The starting design was a 117-residue nanobody with no reliably predicted way of sitting on its target, the plasmid stabilization system protein ParE from Pseudomonadota. Every structure and effect on binding described here was computed, and none was measured.

ParE sequence: MSAASYRVVFAPEARDQLAELEATIAAAGARQTAVKYVDAIVTFCEQLESFPFRGVPRDDLLPGLRVTHYRGRTVIAYRVTGETVAVLGIYYGGQDYPASFQPDPDD

Starting nanobody: QLQLVESGGGLVQAGGSMRLSCAASGSDSNNRMGWHRQAPGKQRELVAAIFKGLTEYDDSVKGRFTISRDNTKNTVYLQMNSLKVEDTAVYYCARLESFFSDDADYWGQGTQVTVSS

Predicted structure:
């Protein structure tokens, strides 16, 4: 019996957040540092193919949601559905990531 | 610094296939690579991008083109299948400044791809 095969995908918001993070660091005059930093985050996310359940469950925010941390400060919010690991968001610098998963208050 | 040398272009009939290669050399990172193209009278546009195991494609080539890389040869490939006349362009290998946009800071010289009907 072969091990379960998972595939990591990035939701549009997560991809936009990586682009924004890279641009923010690069704007500080450290473009090479920005590239290396974002490369490391993406590599870390890809490891979820092998370790999809390493994150802490946060079903209180969204059913099936898990969060893990890159270097203590960067939150990777993701969800495992079938054999797909969907990275839903990348949050840094004390961003309020739980707010991204709150129900619409008008409902 | 980074030097990029494209090869593999030429003339091909519509419906045919062609593979472009981009050899990278130098000390700068080449993790973020893309293929752009510029048709006569058009703006240069990103066609495909690769960032480690992540790939992205322009909608016009999705399902027909495949970007890949061989890290042991420091080479990025663009496999082009089911070619159409509108794919005729100069194809450029590039190092992307941002994987999530079409900005690039190193460019190859380009290789002409001509698709005849």

Residues were numbered sequentially along each chain, not by an antibody scheme. Each candidate was made from, and compared with, the incumbent, the best design up to that point.

## Candidate 1

Together, F51→L, E97→I and D102→G helped predicted binding greatly, and this candidate became the incumbent. A defined pose appeared, with L51 in CDR2 against target V42. In CDR3, I97 only grazed target V35 and G102 made no lasting contact. No single mutation could be given the credit.

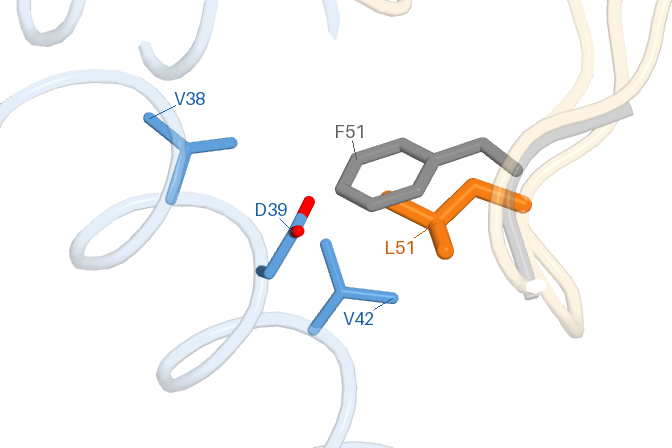
F51→L beside target V38, D39 and V42, with the old side chain gray, the new one orange and target residues blue. In every panel, a dashed line is a polar contact in that particular model; some don't hold up in repeat predictions, and the text doesn't count them.

## Candidate 2

Given F100→L, the model expected greatly diminished binding. The CDR3 phenylalanine had rested on target R15, L18 and A19, and with leucine no dependable pose remained. Hydrophobicity alone seemed insufficient, suggesting that this patch needed the broad, flat ring.

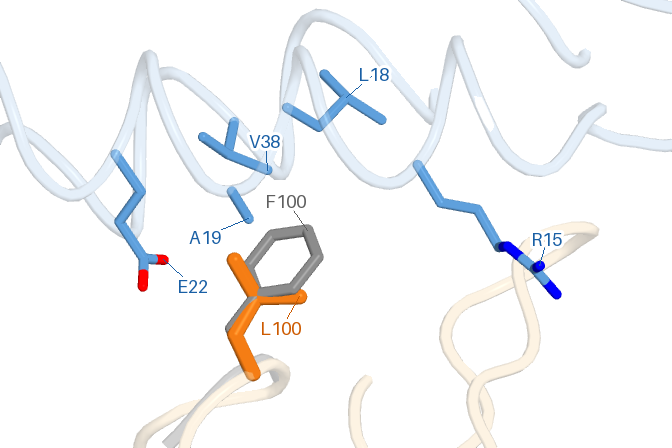
F100→L laid onto the earlier pose, near target R15, L18, A19 and E22.

## Candidate 3

The variant with L51→F, I97→V and D103→F was predicted to bind worse. F51 touched target D39 as well as V42, and V97 still only brushed target V35. However, target R31 lost both its salt bridge to binder D103 and its hydrogen bond to binder S101, which may have outweighed the added packing.

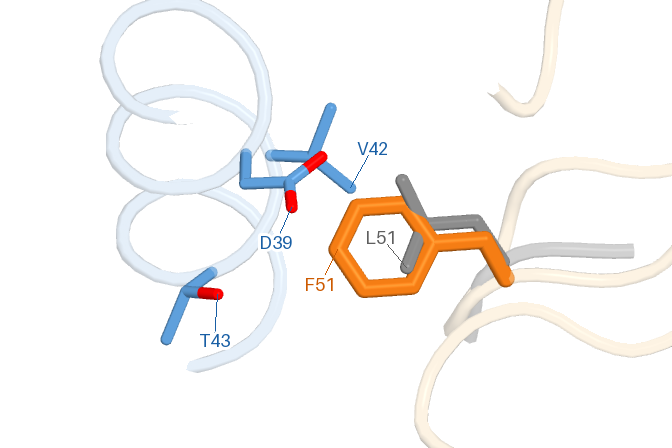
L51→F beside target D39, V42 and T43.

## Candidate 4

With L54→Y, F100→R and D103→Y, modelled association was strongly disfavored relative to the incumbent. The nanobody could no longer be placed reliably. Three contact points had changed at once: L54 in CDR2 on target F10, R15, L18 and V42, the F100 ring, and the D103 salt bridge. Their separate costs were unresolved.

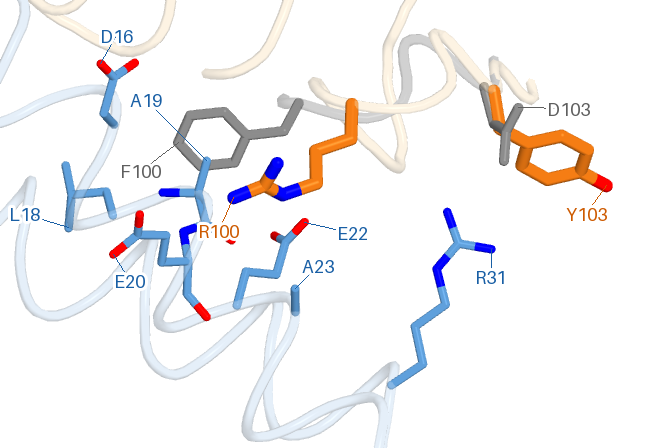
F100→R and D103→Y laid onto the earlier pose, near target D16, L18, A19, E22 and R31.

## Candidate 5

F100→Y hindered predicted binding. Tyrosine stayed on target L18 and A19 but left R15. Binder R32 gained a salt bridge to target E22, while binder S98 and S101 lost their hydrogen bonds to target E22 and R31. The ring apparently preserved the pose, but its added hydroxyl may have displaced the loop.

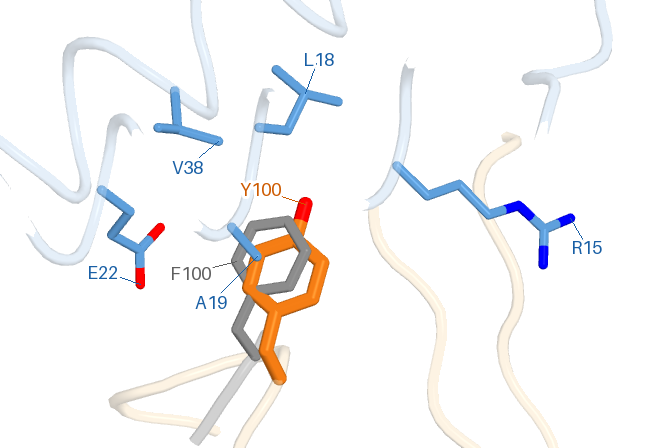
F100→Y beside target R15, L18, A19 and E22.

## Candidate 6

Given G53→W, expected binding was essentially unaltered, and the incumbent stayed. Glycine had made a backbone hydrogen bond to target E46. Tryptophan spread over target V8, F10, V42, C45 and E46 and hydrogen-bonded to the V42 backbone. Its CDR2 neighbors K52 and L54 lost packing, however, so the gains were plausibly offset.

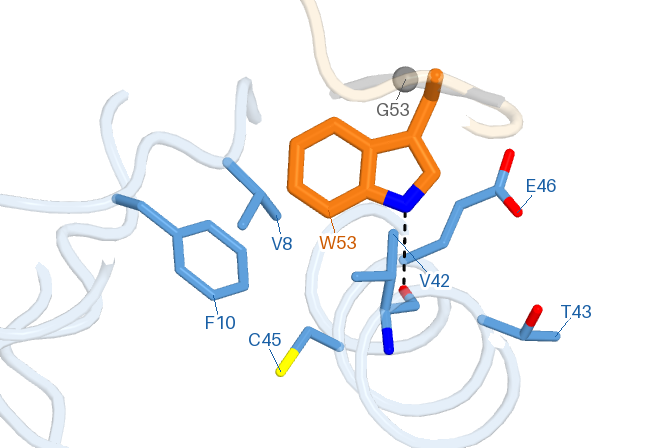
G53→W with the old binder laid onto the new pose, near target V8, F10, V42, C45 and E46.

## Candidate 7

The L51→N and F100→M variant was predicted to bind far worse. Its pose became uncertain. Asparagine put a polar amide where leucine had covered target V42, and methionine removed the ring from target L18 and A19. Either could have been responsible.

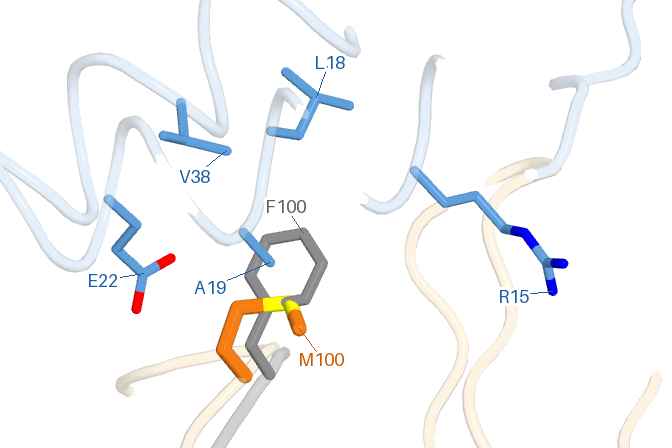
F100→M beside target R15, L18, A19 and E22.

## Candidate 8

For the binder carrying K52→F, computed association was on par with the incumbent, which was kept. Both side chains lay against target V42, T43 and E46. This suggested that lysine contributed mainly through its hydrocarbon stem, and that a ring offered nothing extra.

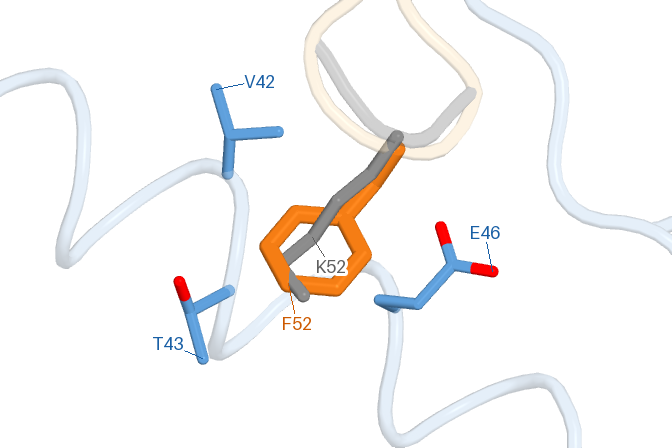
K52→F beside target V42, T43 and E46.

## Candidate 9

Combined, R32→Y, E56→Y and A104→P severely hindered predicted binding. No convincing pose survived. R32 in CDR1 had formed a salt bridge with target D39, and E56 in CDR2 another with target R15, neither of which tyrosine could replace. A104 had no stable contact, though proline might have distorted CDR3.

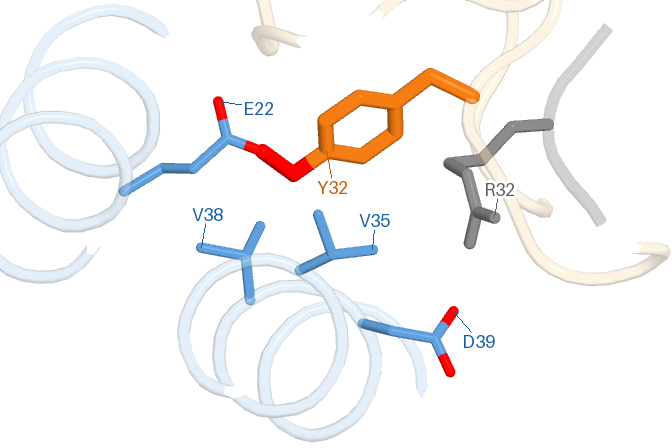
R32→Y beside target E22, V35, V38 and D39.

## Candidate 10

Given S98→L, the model expected improved binding, and the mutation was carried forward. Serine had hydrogen-bonded to target E22, whereas leucine lay against both E22 and R31. The backbones of binder F99 and F100 now hydrogen-bonded to that glutamate, although binder S101 lost its bond to target R31. The loop seemed to gain packing while keeping the carboxylate satisfied.

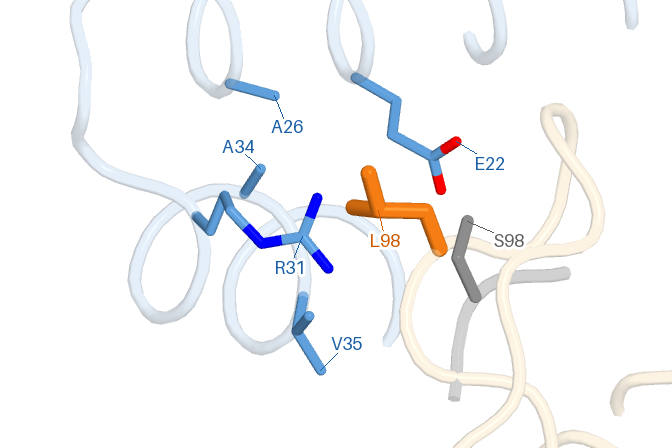
S98→L beside target E22, A26, R31, A34 and V35.

## Candidate 11

The prediction for L54→S, F99→L and D103→S was much weaker binding. The nanobody had no settled placement. Serine was probably too small and polar to replace L54 on target F10, L18 and V42, and it lacked the charge that had paired D103 with target R31. The part played by F99→L was unclear.

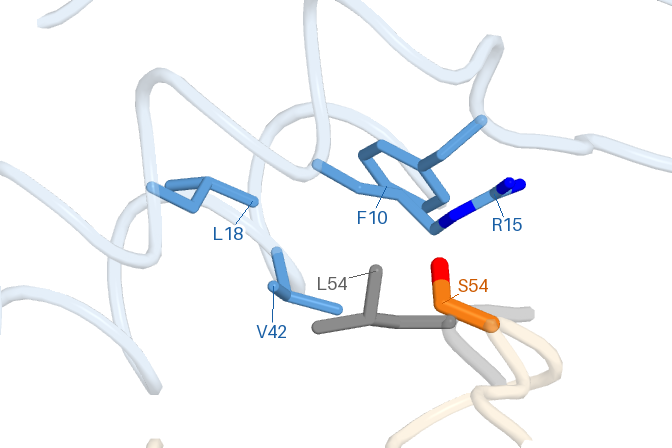
L54→S laid onto the earlier pose, near target F10, R15, L18 and V42.

## Candidate 12

With G53→K, L98→T and F99→R, predicted association fell far below the incumbent's. No trustworthy pose emerged. Threonine presumably gave up some of leucine's packing on target E22 and R31. The two new positive side chains may also have disturbed the backbone hydrogen bonds from those positions to target E46 and E22.

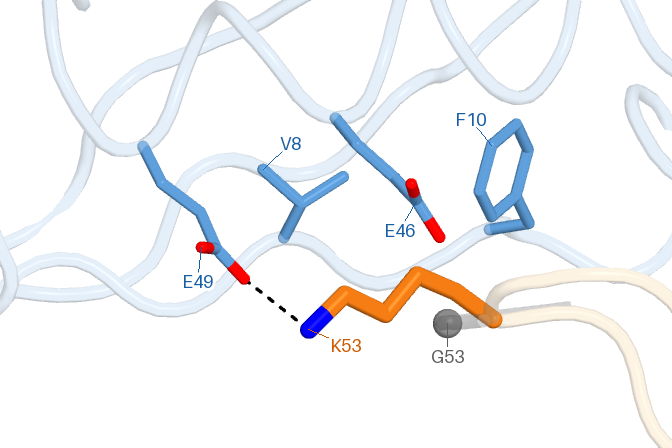
G53→K beside target V8, F10, E46 and E49.

## Candidate 13

L51→F, F99→L and F100→V together hurt modelled binding badly. The pose was no longer well defined. F100 had covered target L18, A19 and E22, a span that valine was unlikely to reach. That fitted the earlier leucine result at this position, although the other mutations could have contributed.

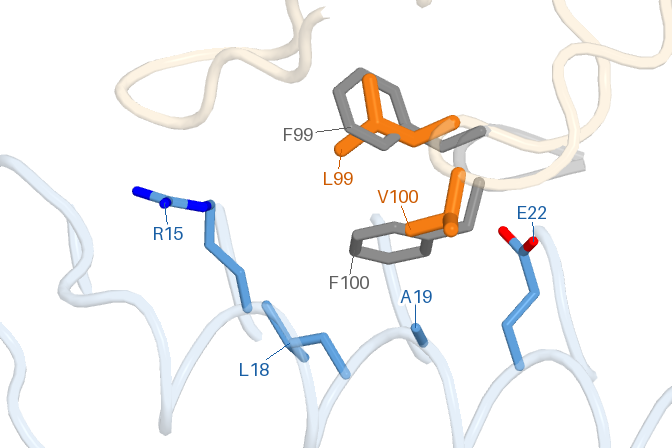
F100→V and F99→L laid onto the earlier pose, near target R15, L18, A19 and E22.

## Candidate 14

Given F100→K, expected binding was sharply diminished. The model could not settle on a pose. A flexible, charged chain was probably a poor substitute for a ring on nonpolar target L18 and A19, particularly with target R15 nearby.

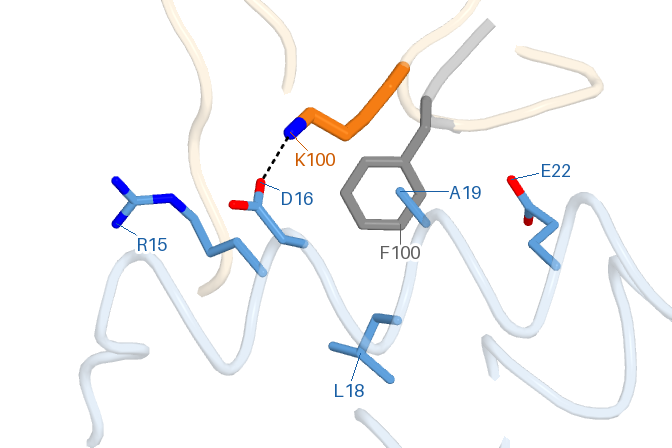
F100→K beside target R15, D16, L18, A19 and E22.

## Candidate 15

The G53→S and I97→D variant was predicted to bind better and became the incumbent. S53 kept the backbone hydrogen bond to target E46, added another through its side chain and touched target V8. Where isoleucine had only skimmed target R31 and V35, D97 formed a salt bridge with R31. Binder L51 also reached target D39. Both mutations looked useful, but neither was tested alone.

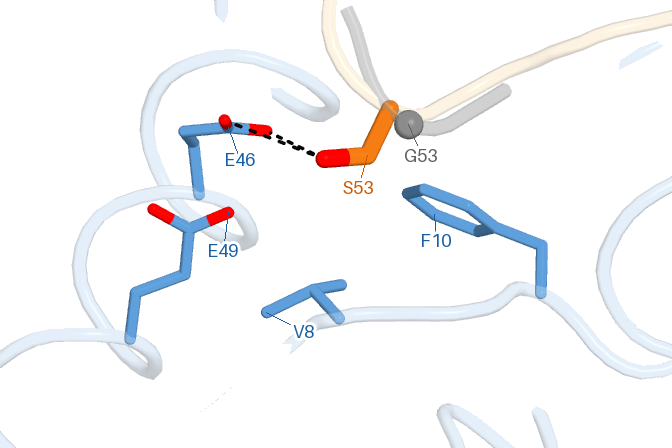
G53→S beside target V8, F10, E46 and E49.

## Candidate 16

For the binder carrying L51→M, D97→E and F100→R, computed association was heavily disfavored. M51 lay on target V38, D39 and V42, and E97 kept the bridge to target R31. R100 paired with target D16, but left L18 and E22 and sat near the like charge of target R15. Binder L54 also lost target L18, so uncovering that leucine was a plausible cost.

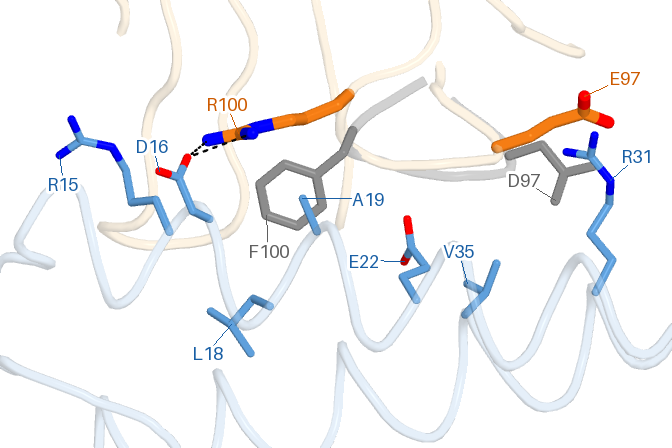
F100→R and D97→E beside target R15, D16, L18, A19, E22 and R31.

## Candidate 17

L54→F hindered predicted binding. The ring retained target F10, R15 and L18 but lost V42, and binder S53 came off target V8. New contacts from binder R32 to target E22 and the V35 backbone did not compensate. The bulkier residue may have shifted CDR2.

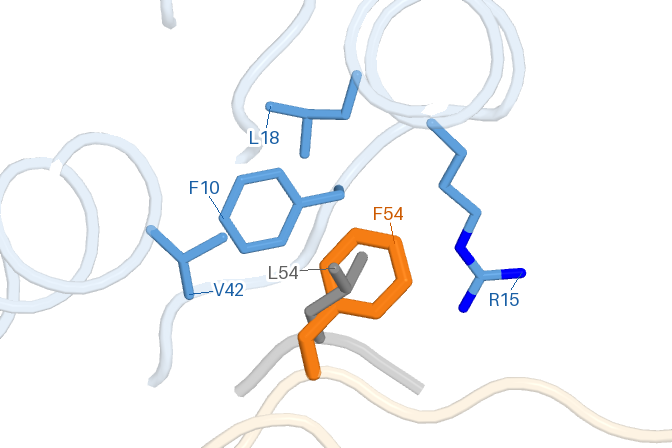
L54→F beside target F10, R15, L18 and V42.

## Candidate 18

Given E56→K, the model expected about the same binding, so glutamate was retained. The salt bridge to target R15 disappeared, and lysine found no regular partner. That bridge apparently contributed little, as is common for ion pairs exposed to water.

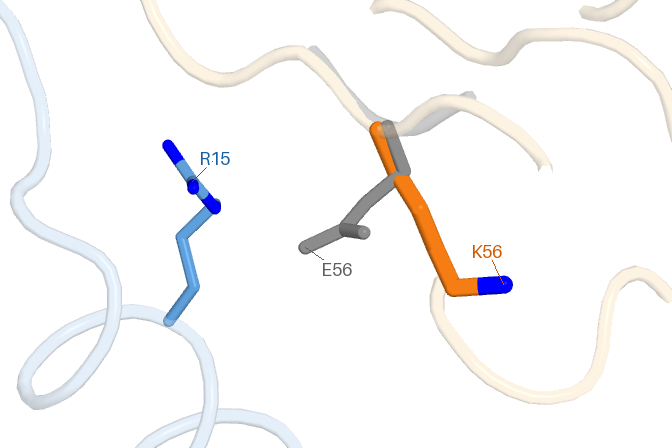
E56→K beside target R15.

## Candidate 19

The variant with L51→I and S101→Y was predicted to bind far worse. It lacked a reliable pose. Isoleucine's branching may have fitted target D39 and V42 poorly, or tyrosine may have crowded CDR3 where serine had only just reached target E22. The contacts did not distinguish these possibilities.

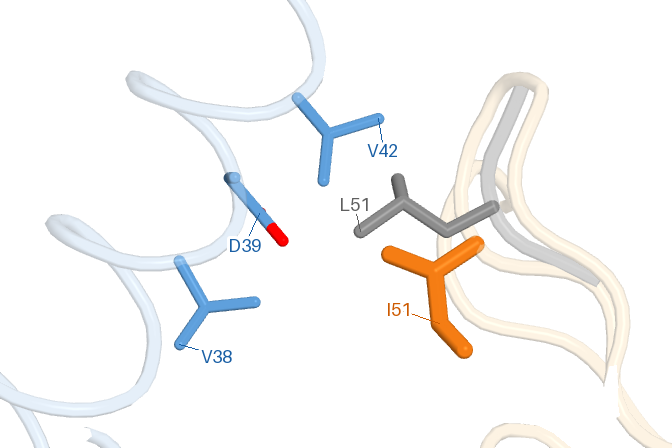
L51→I laid onto the earlier pose, near target V38, D39 and V42.

## The resulting design

Candidate 15 was the best overall, with a confidently modelled interface and far better predicted binding than the start. Its net mutations were F51→L, G53→S, E97→D, S98→L and D102→G.

Final nanobody: QLQLVESGGGLVQAGGSMRLSCAASGSDSNNRMGWHRQAPGKQRELVAAILKSLTEYDDSVKGRFTISRDNTKNTVYLQMNSLKVEDTAVYYCARLDLFFSGDADYWGQGTQVTVSS

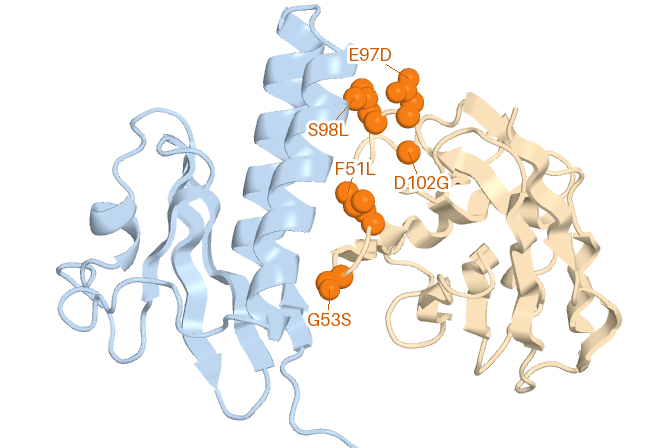
The whole final complex, with ParE pale blue, the nanobody pale orange and side chains that differ from the start as orange spheres.

The predictions favored a binder that covered the nonpolar surface of ParE's helices with closely fitted side chains. The clearest preferences were phenylalanine at binder position 100 on target L18 and A19, leucine at 54 between target F10, L18 and V42, and leucine at 98 against target E22, A26 and R31. Leucine at 51 appeared to suit target D39 and V42, although it was never varied alone.

Around that core, the favored design supplied polar partners: binder D97 and D103 for target R31, binder R32 for target D39, binder S53 for target E46, and the CDR3 backbone for target E22. Support for those side chains came only from combined mutations. Binder positions 52, 53 and 56 each tolerated a drastic substitution.

Above all, the predictions argued against replacing F100, where even tyrosine was costly and leucine or lysine far more so. They also disfavored enlarging L54 to phenylalanine, and every combination that removed the charge of binder R32 or D103. Extra contacts brought no predicted gain when they came at the expense of the packing of L54 or F100 on this surface.